# Mutational analysis of a minibinder against an ArsR family regulator

The target is an ArsR family transcriptional regulator from Thermococcus.

Target sequence: MKLMKILEILKNEEATVEEIANRTGMNIPQVKRLLLRLLSQGKIESLERNGKLVWKAKEKDEAEEKFKYI

Starting binder sequence: MSSDEEEIRELEEMFSSFLYKVRITRQIIRLMRENGDEFFDDETEEVLRRAYQYYAERAIYLRQLIRRRRRQLRARRRRRQ

The predicted pose of the binder on its target:
């Protein structure tokens, strides 16, 4: 349930660990554990915004697709 | 010749993308270690290590390929002069 709550947020927007914690009522360590689980399942990815990690739902990566054909 | 230049540009874009992913994976590892009292299981650490290696190997391969293609292109241009 909590895992899916985070995934639903990330399907609609990019968010930091702090923003996820604030929106879900979870503490920071709990959010980090759930993000790692989603990451290991291949459901989310991360990128950098203004020197900080943000999280989002996983999208198809053009570089990985193109690499297959070189 | 524009075909060769386009290939090199495409390889450079791929290289930049994989290098970025290496940097991001390092930052994720750092973030997870930041709370030294948080339990961090071996399976999760292994997933992150494998992702780091995966992106790094691709970036290294592409850098070597780009360097080879640039040398070949320069040699071809010198023979024309």
């Amino acid at each position: 349930m909590k895992l899916m709550k985070i995934l639903e947020i990330l399907k609609n927007e990019e968010a930091t660990v702090e923003e996820i914690a604030n929106r879900t009522g979870m503490n920071i360590p709990q959010v980090k554990r759930l993000l790692l689980r989603l990451l290991s399942q291949g459901k989310i990815e991360s990128l950098e915004r203004n020197g900080k990690l943000v999280w989002k739902a996983k999208e198809k990566d053009e570089a990985e697709e193109k690499f297959k054909y070189i | 010749m524009s075909s060769d230049e386009e290939e090199i540009r495409e390889l450079e874009e791929m290289f930049s993308s994989f290098l970025y992913k290496v940097r991001i994976t390092r930052q994720i590892i750092r973030l997870m270690r930041e709370n030294g009292d948080e339990f961090f299981d071996d399976e999760t650490e292994e997933v992150l290590r494998r992702a780091y290696q995966y992106y790094a190997e691709r970036a290294i391969y592409l850098r070597q390929l780009i360097r080879r293609r640039r040398r070949q292109l320069r040699a071809r241009r010198r023979r024309r002069q």

All structures and outcomes here are computed predictions, not laboratory measurements.

## 1. E38Q, R58E

Introducing E38Q and R58E into the starting binder gives much lower predicted affinity, and the complex cannot be modelled reliably. Loop residue Glu38 originally has no stable partner, while Arg58 in helix 2 lies against target Phe67. Charge reversal near target Glu64 is the likelier cause, although neither mutation is tested alone.

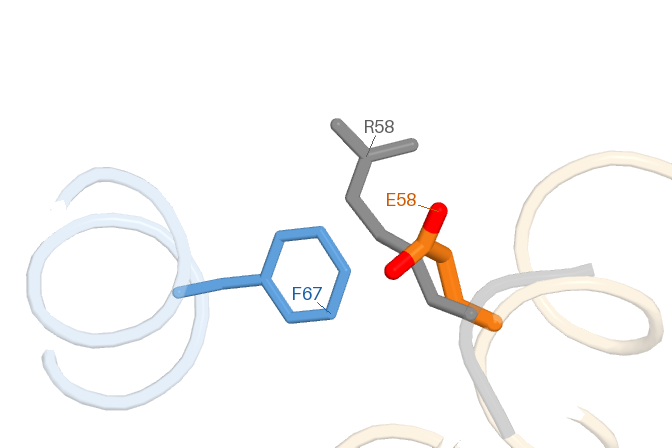
R58E overlaid on the parent pose, with the old side chain gray, the new one orange and target Phe67 blue. Each close-up shows one of several predicted models, with close polar atoms joined by dashes; only those that persist from model to model count as bonds in the text.

## 2. L11V, Y20L

With L11V and Y20L, the modelled interface deteriorates sharply, leaving no dependable binding mode. In the parent's helix 1, Leu11 touches target Ile70, and Tyr20 rests on target Leu47 and hydrogen-bonds to the Glu48 backbone. The smaller replacements may fall short of these partners.

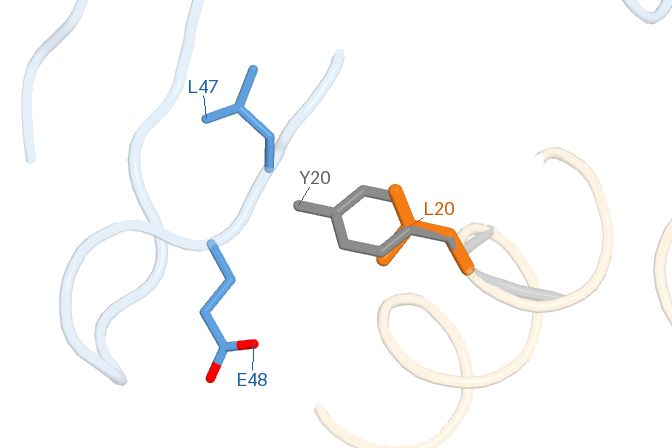
Y20L overlaid on the parent pose beside target Leu47 and Glu48.

## 3. E10Q, M14L, I24R, R58Y

Together, E10Q, M14L, I24R and R58Y lower predicted affinity greatly, and the binder's placement becomes uncertain. Glu10 has no lasting contact to lose, but Met14 and Arg58 both meet target Phe67, and Ile24 covers target strand residues Ser46, Leu47, Glu48 and Leu53. A long, charged arginine may fit that surface poorly.

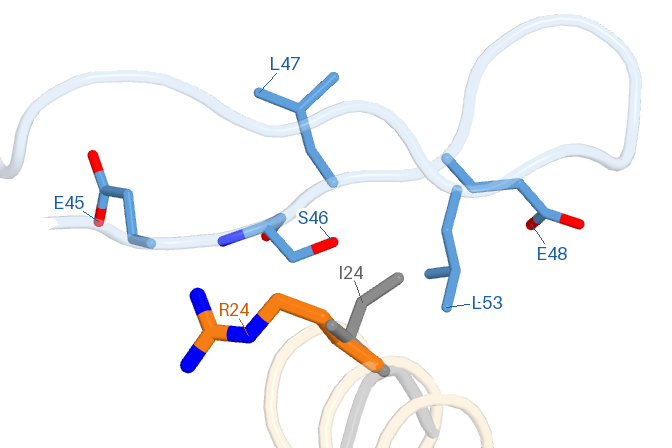
I24R overlaid on the parent pose, with target Glu45 to Glu48 and Leu53.

## 4. F18Y, Q27E, I28K, L48W

The design carrying F18Y, Q27E, I28K and L48W has far lower predicted affinity and no well-defined complex. Any of these could contribute. Q27E puts an acid where Gln27 hydrogen-bonds to target Glu48, and I28K charges a hydrophobic contact with target Trp55. L48W adds bulk against target Leu36, while F18Y adds a hydroxyl near target Phe67.

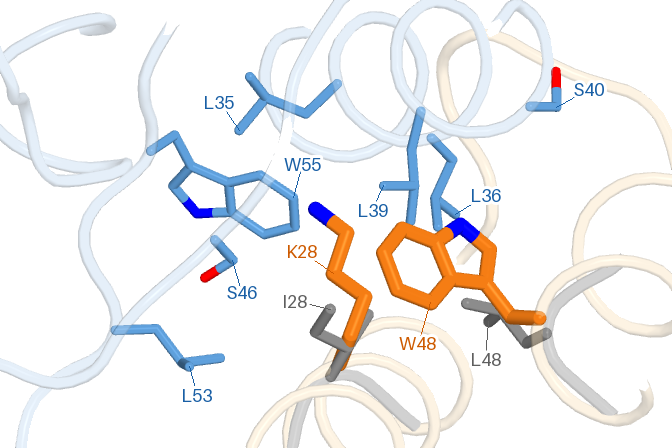
I28K and L48W overlaid on the parent pose near target Leu36, Leu39 and Trp55.

## 5. I24V, Y61F

I24V and Y61F cause the modelled interface to deteriorate severely. Val24 keeps target Ser46 and Leu47 but no longer reaches Glu48 or Leu53, and Phe61 keeps target Phe67 but loses Ile70. The backbone hydrogen bond from binder Leu31 to target Lys32 also disappears. Even conservative trimming appears costly at one or both sites.

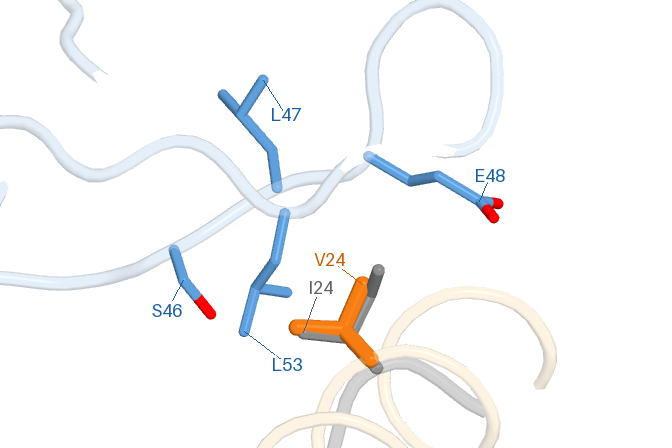
I24V with target Ser46, Leu47, Glu48 and Leu53.

## 6. F18I, Y20K, M32R, R58I

After F18I, Y20K, M32R and R58I, predicted affinity is much lower and no trustworthy arrangement emerges. The binder gives up aromatic rings facing target Phe67 and Leu47, along with Arg58. Met32 originally lies against target Lys32, Leu36 and Trp55, where arginine could suffer both charge repulsion and burial.

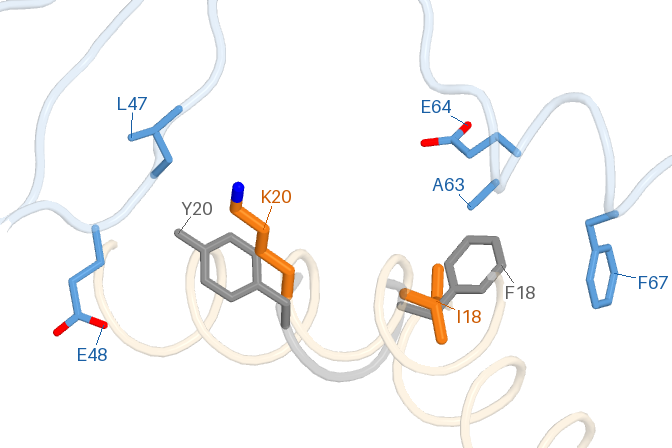
F18I and Y20K overlaid on the parent pose, with target Leu47, Glu48, Ala63, Glu64 and Phe67.

## 7. F39G, L48I

With F39G and L48I, the modelled interface improves, and this design becomes the parent sequence. Ile48 retains target Leu36 and adds Leu39, suggesting that its branching suits this hydrophobic patch. Gly39 replaces an unengaged loop ring and grazes target Arg33.

Binder Asn35 now meets target Pro29 and Lys32, while Leu31 trades target Leu53 and its backbone hydrogen bond for Leu36. Either mutation could drive this rearrangement.

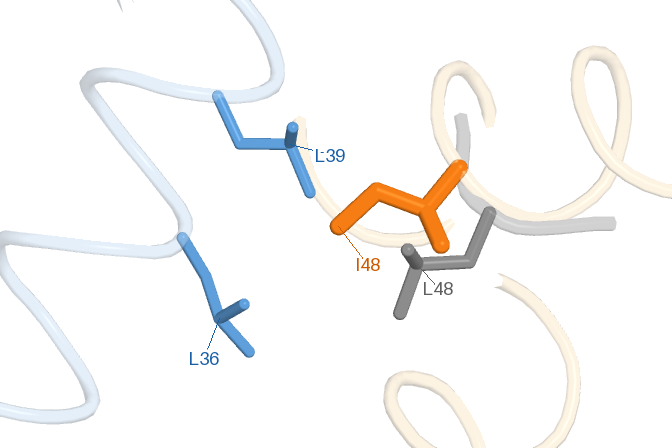
L48I with target Leu36 and Leu39.

## 8. Y20A, I24P, N35L, F40S

Y20A, I24P, N35L and F40S leave predicted affinity far below that of the new parent sequence. Ser40 loses Phe40's contacts with target Lys32, Arg33 and Leu36, and Leu35 exchanges target Pro29 for Arg33. Ala20 hydrogen-bonds through its backbone to target Glu48 but loses Leu47. Pro24 still touches the target strands, yet probably strains helix 1.

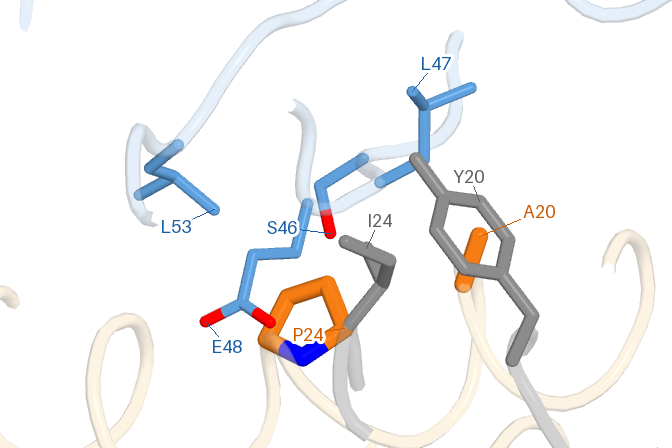
I24P and Y20A with target Ser46, Leu47, Glu48 and Leu53.

## 9. K21H, V47S, Y55N, R58K

Under K21H, V47S, Y55N and R58K, the modelled interface deteriorates greatly. His21 loses the salt bridge to target Asp61. Lys58 stays on target Phe67 but lacks the parent's bridge to Glu64, from which binder Asn55 also withdraws. A new hydrogen bond from Ser47 to the target Ser40 backbone apparently cannot offset the lost charge pairing.

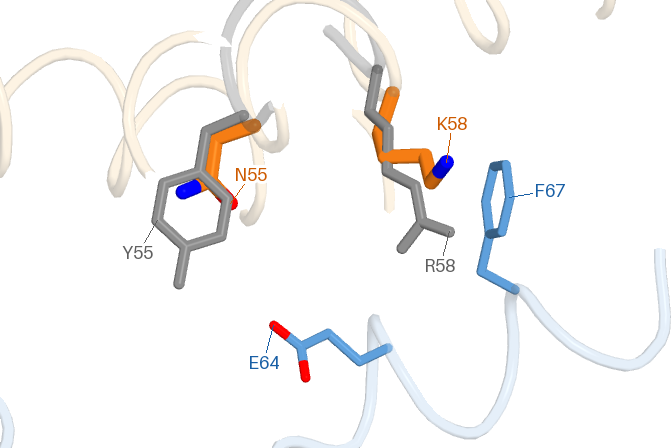
R58K and Y55N with target Glu64 and Phe67.

## 10. E13Q, L31K, V47H, R58I

Combining E13Q, L31K, V47H and R58I yields much lower predicted affinity, with the docking unresolved. Glu13 is peripheral, but Leu31 and Val47 normally offer nonpolar surfaces to target Leu36 and Ser40, respectively. Their polar replacements may fit badly, and Ile58 cannot form a salt bridge with target Glu64.

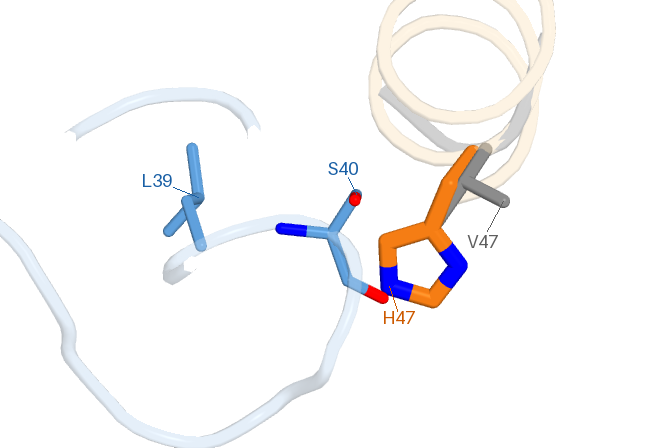
V47H overlaid on the parent pose beside target Leu39 and Ser40.

## 11. L31F, E38L

For L31F and E38L, predicted affinity is lower, although both side chains gain contacts. Phe31 extends to target Leu53 and Trp55, and Leu38 settles against target Pro29, Lys32 and Arg33. Meanwhile, binder Ile24 loses target Leu53 and Ile28 loses Trp55, so the larger ring may simply displace its neighbours.

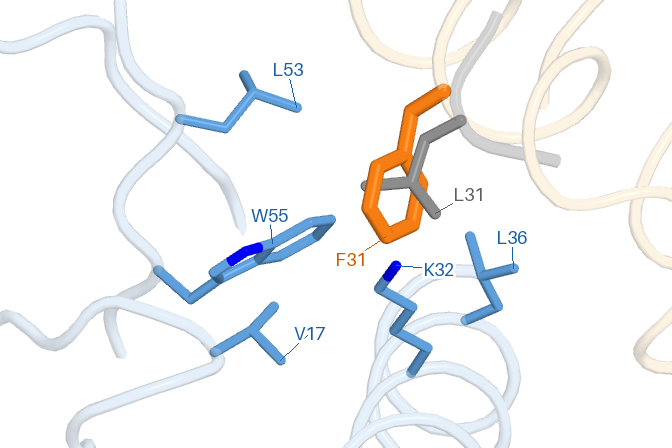
L31F with target Lys32, Leu36, Leu53 and Trp55.

## 12. I28W, R58L

I28W and R58L make the modelled interface deteriorate drastically, and no credible bound position remains. Ile28 sits against target Leu39 and Trp55, where tryptophan may be too large. Leucine at 58 also removes the charge that pairs with target Glu64.

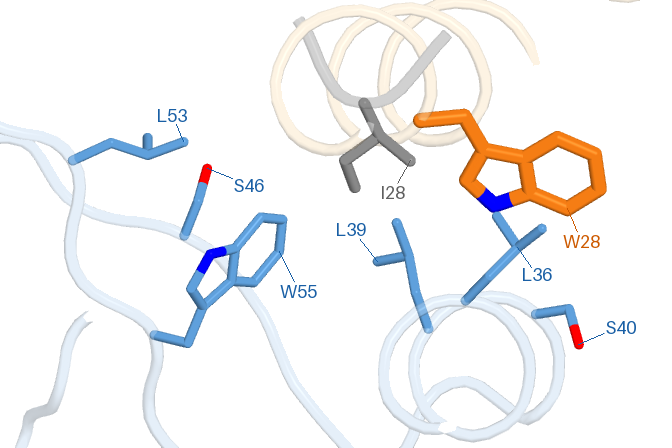
I28W with target Leu36, Leu39, Leu53 and Trp55.

## 13. Q27M, G39T, F40I, V47T

With Q27M, G39T, F40I and V47T, predicted affinity is higher, and all four enter the parent sequence. Met27 replaces a hydrogen bond to target Glu48 with packing and keeps Leu53, which now meets binder Ile28 instead of Ile24. Ile40 holds target Arg33 and Leu36 but releases Lys32. Thr39 still skims target Arg33, and Thr47 stays on target Ser40.

Better nonpolar coverage of the strands is plausible, but no single mutation can be credited.

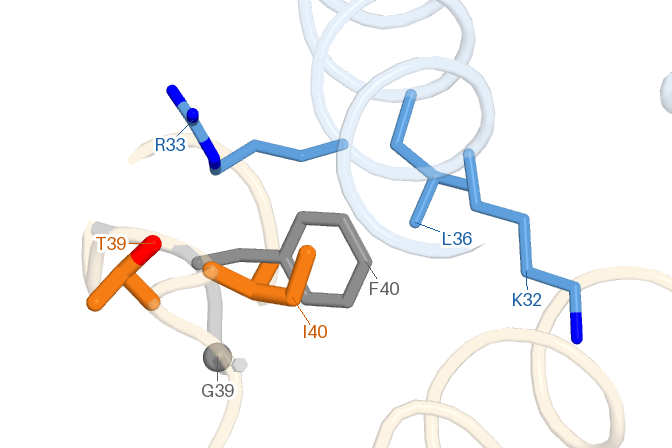
F40I and G39T with target Lys32, Arg33 and Leu36.

## 14. E13D, I24L, Y54E, R58K

E13D, I24L, Y54E and R58K leave predicted affinity essentially unchanged and are not retained. Leu24 keeps target Leu47 and Glu48 but loses Ser46. Asp13 has no stable partner, and Glu54 forfeits the tyrosine's hydrogen bond to target Glu64. Unlike in design 9, Lys58 preserves both the Glu64 salt bridge and the Phe67 contact, suggesting that lysine can sometimes serve here.

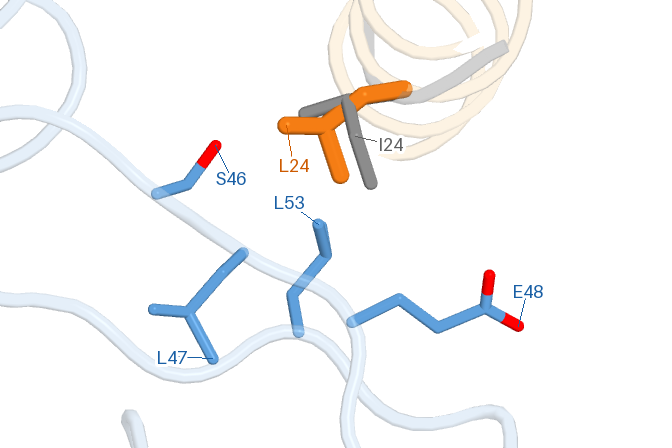
I24L with target Ser46, Leu47, Glu48 and Leu53.

## 15. L11E, I24L, E34P, E38D

When L11E, I24L, E34P and E38D are combined, the modelled interface deteriorates sharply and the binder shifts. Glu11 leaves target Ile70, Asp38 leaves target Pro29, and Met14 loses target Ala63, Lys66 and Phe67. Leu24 holds only target Leu47. Since design 14 tolerates I24L, likelier causes include the charge at 11 and the helix-breaking proline at 34.

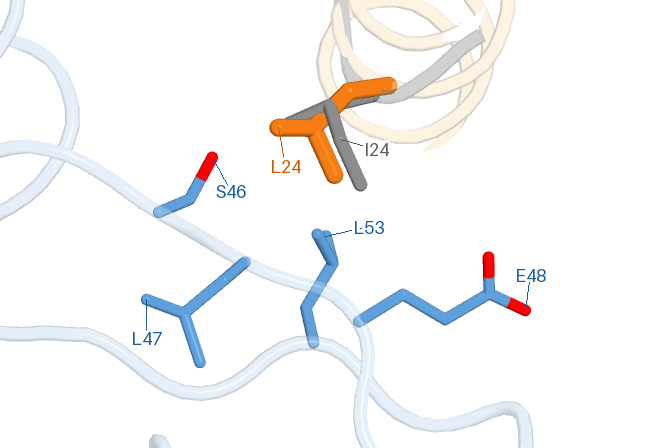
I24L beside target Ser46 to Glu48 and Leu53.

## 16. E13M, L62K

The pair E13M and L62K lowers predicted affinity. Met13 loses only a marginal contact with target Lys66, whereas Lys62 abandons target Phe67. Binder Met14 again separates from target Ala63, Lys66 and Phe67, suggesting that Leu62 helps organize a wider hydrophobic cluster.

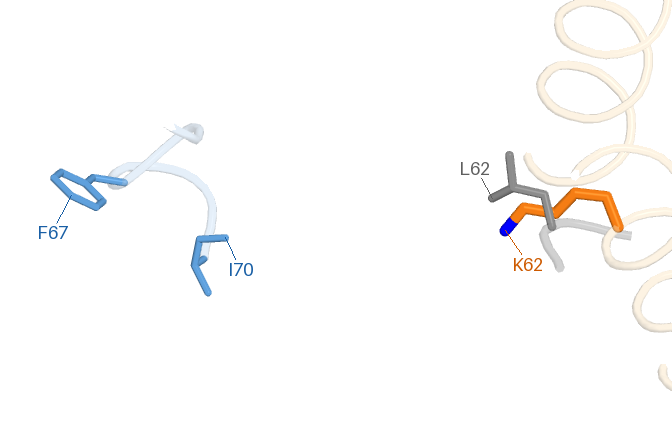
L62K with target Phe67 and Ile70.

## 17. S16A, T44V

With S16A and T44V, predicted affinity is about the same, and the parent sequence stands. Position 16 remains outside the interface. Val44 adds target Arg37 to Leu36 and Ser40, a gain perhaps balanced by binder Leu31 losing target Leu36 and Asn35 losing target Pro29 and Lys32.

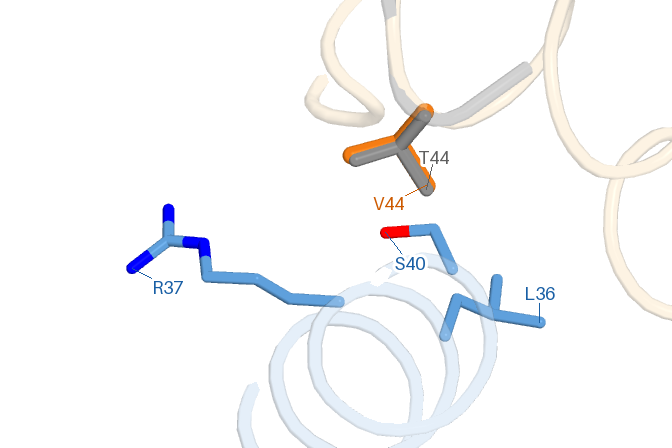
T44V with target Leu36, Arg37 and Ser40.

## 18. F18L, R23I

Following F18L and R23I, the modelled interface deteriorates. Phe18 spans target Ala63, Glu64 and Phe67, whereas Leu18 reaches only Phe67. Position 23 has no persistent contact before or after, so loss of the broad ring is the more likely explanation.

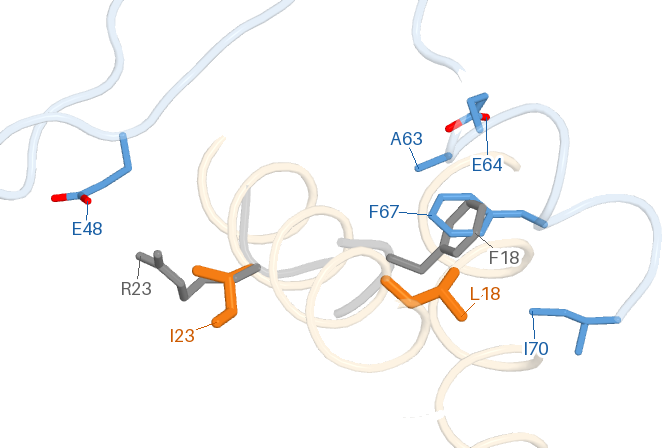
F18L and R23I with target Glu48, Ala63, Glu64, Phe67 and Ile70.

## Final design and target preferences

Design 13 is the best overall, with far higher predicted affinity than the starting binder. Its net mutations are Q27M, F39T, F40I, V47T and L48I.

Final sequence: MSSDEEEIRELEEMFSSFLYKVRITRMIIRLMRENGDETIDDETEETIRRAYQYYAERAIYLRQLIRRRRRQLRARRRRRQ

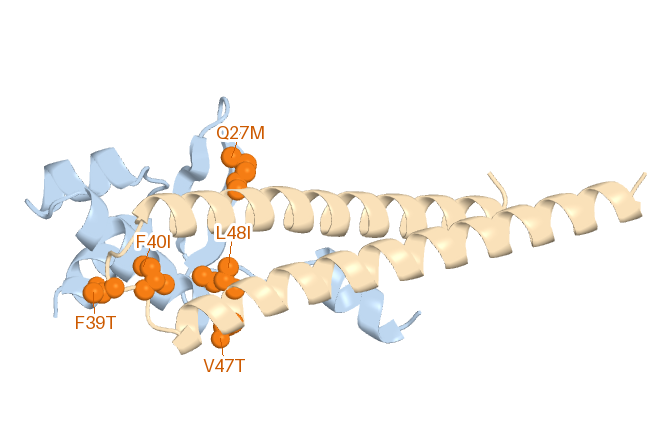
The final complex, with the target pale blue, the binder pale orange and side chains that differ from the start as orange spheres.

The predictions favor nonpolar coverage of three target regions, although individual preferences are inferred from combined mutations. Around target Phe67 and Ile70, they favor hydrophobic binder residues Leu11, Met14 and Leu62 with aromatic Phe18 and Tyr61. Flanking positive charges at 21 and 58 pair with target Asp61 and Glu64.

Along the target strands bearing Leu47, Leu53 and Trp55, they favor binder Tyr20 and medium-sized nonpolar side chains at 24, 27, 28 and 31. Against the target helix bearing Leu36, Leu39 and Ser40, they favor binder Met32, Ile40 and Ile48, with compact threonine or valine at 44 and 47.

The predictions disfavor charges at the hydrophobic positions, bulky rings at 28 or 31, smaller side chains at 18, 20 or 24, prolines in helix 1 and loss of the flanking positive charges.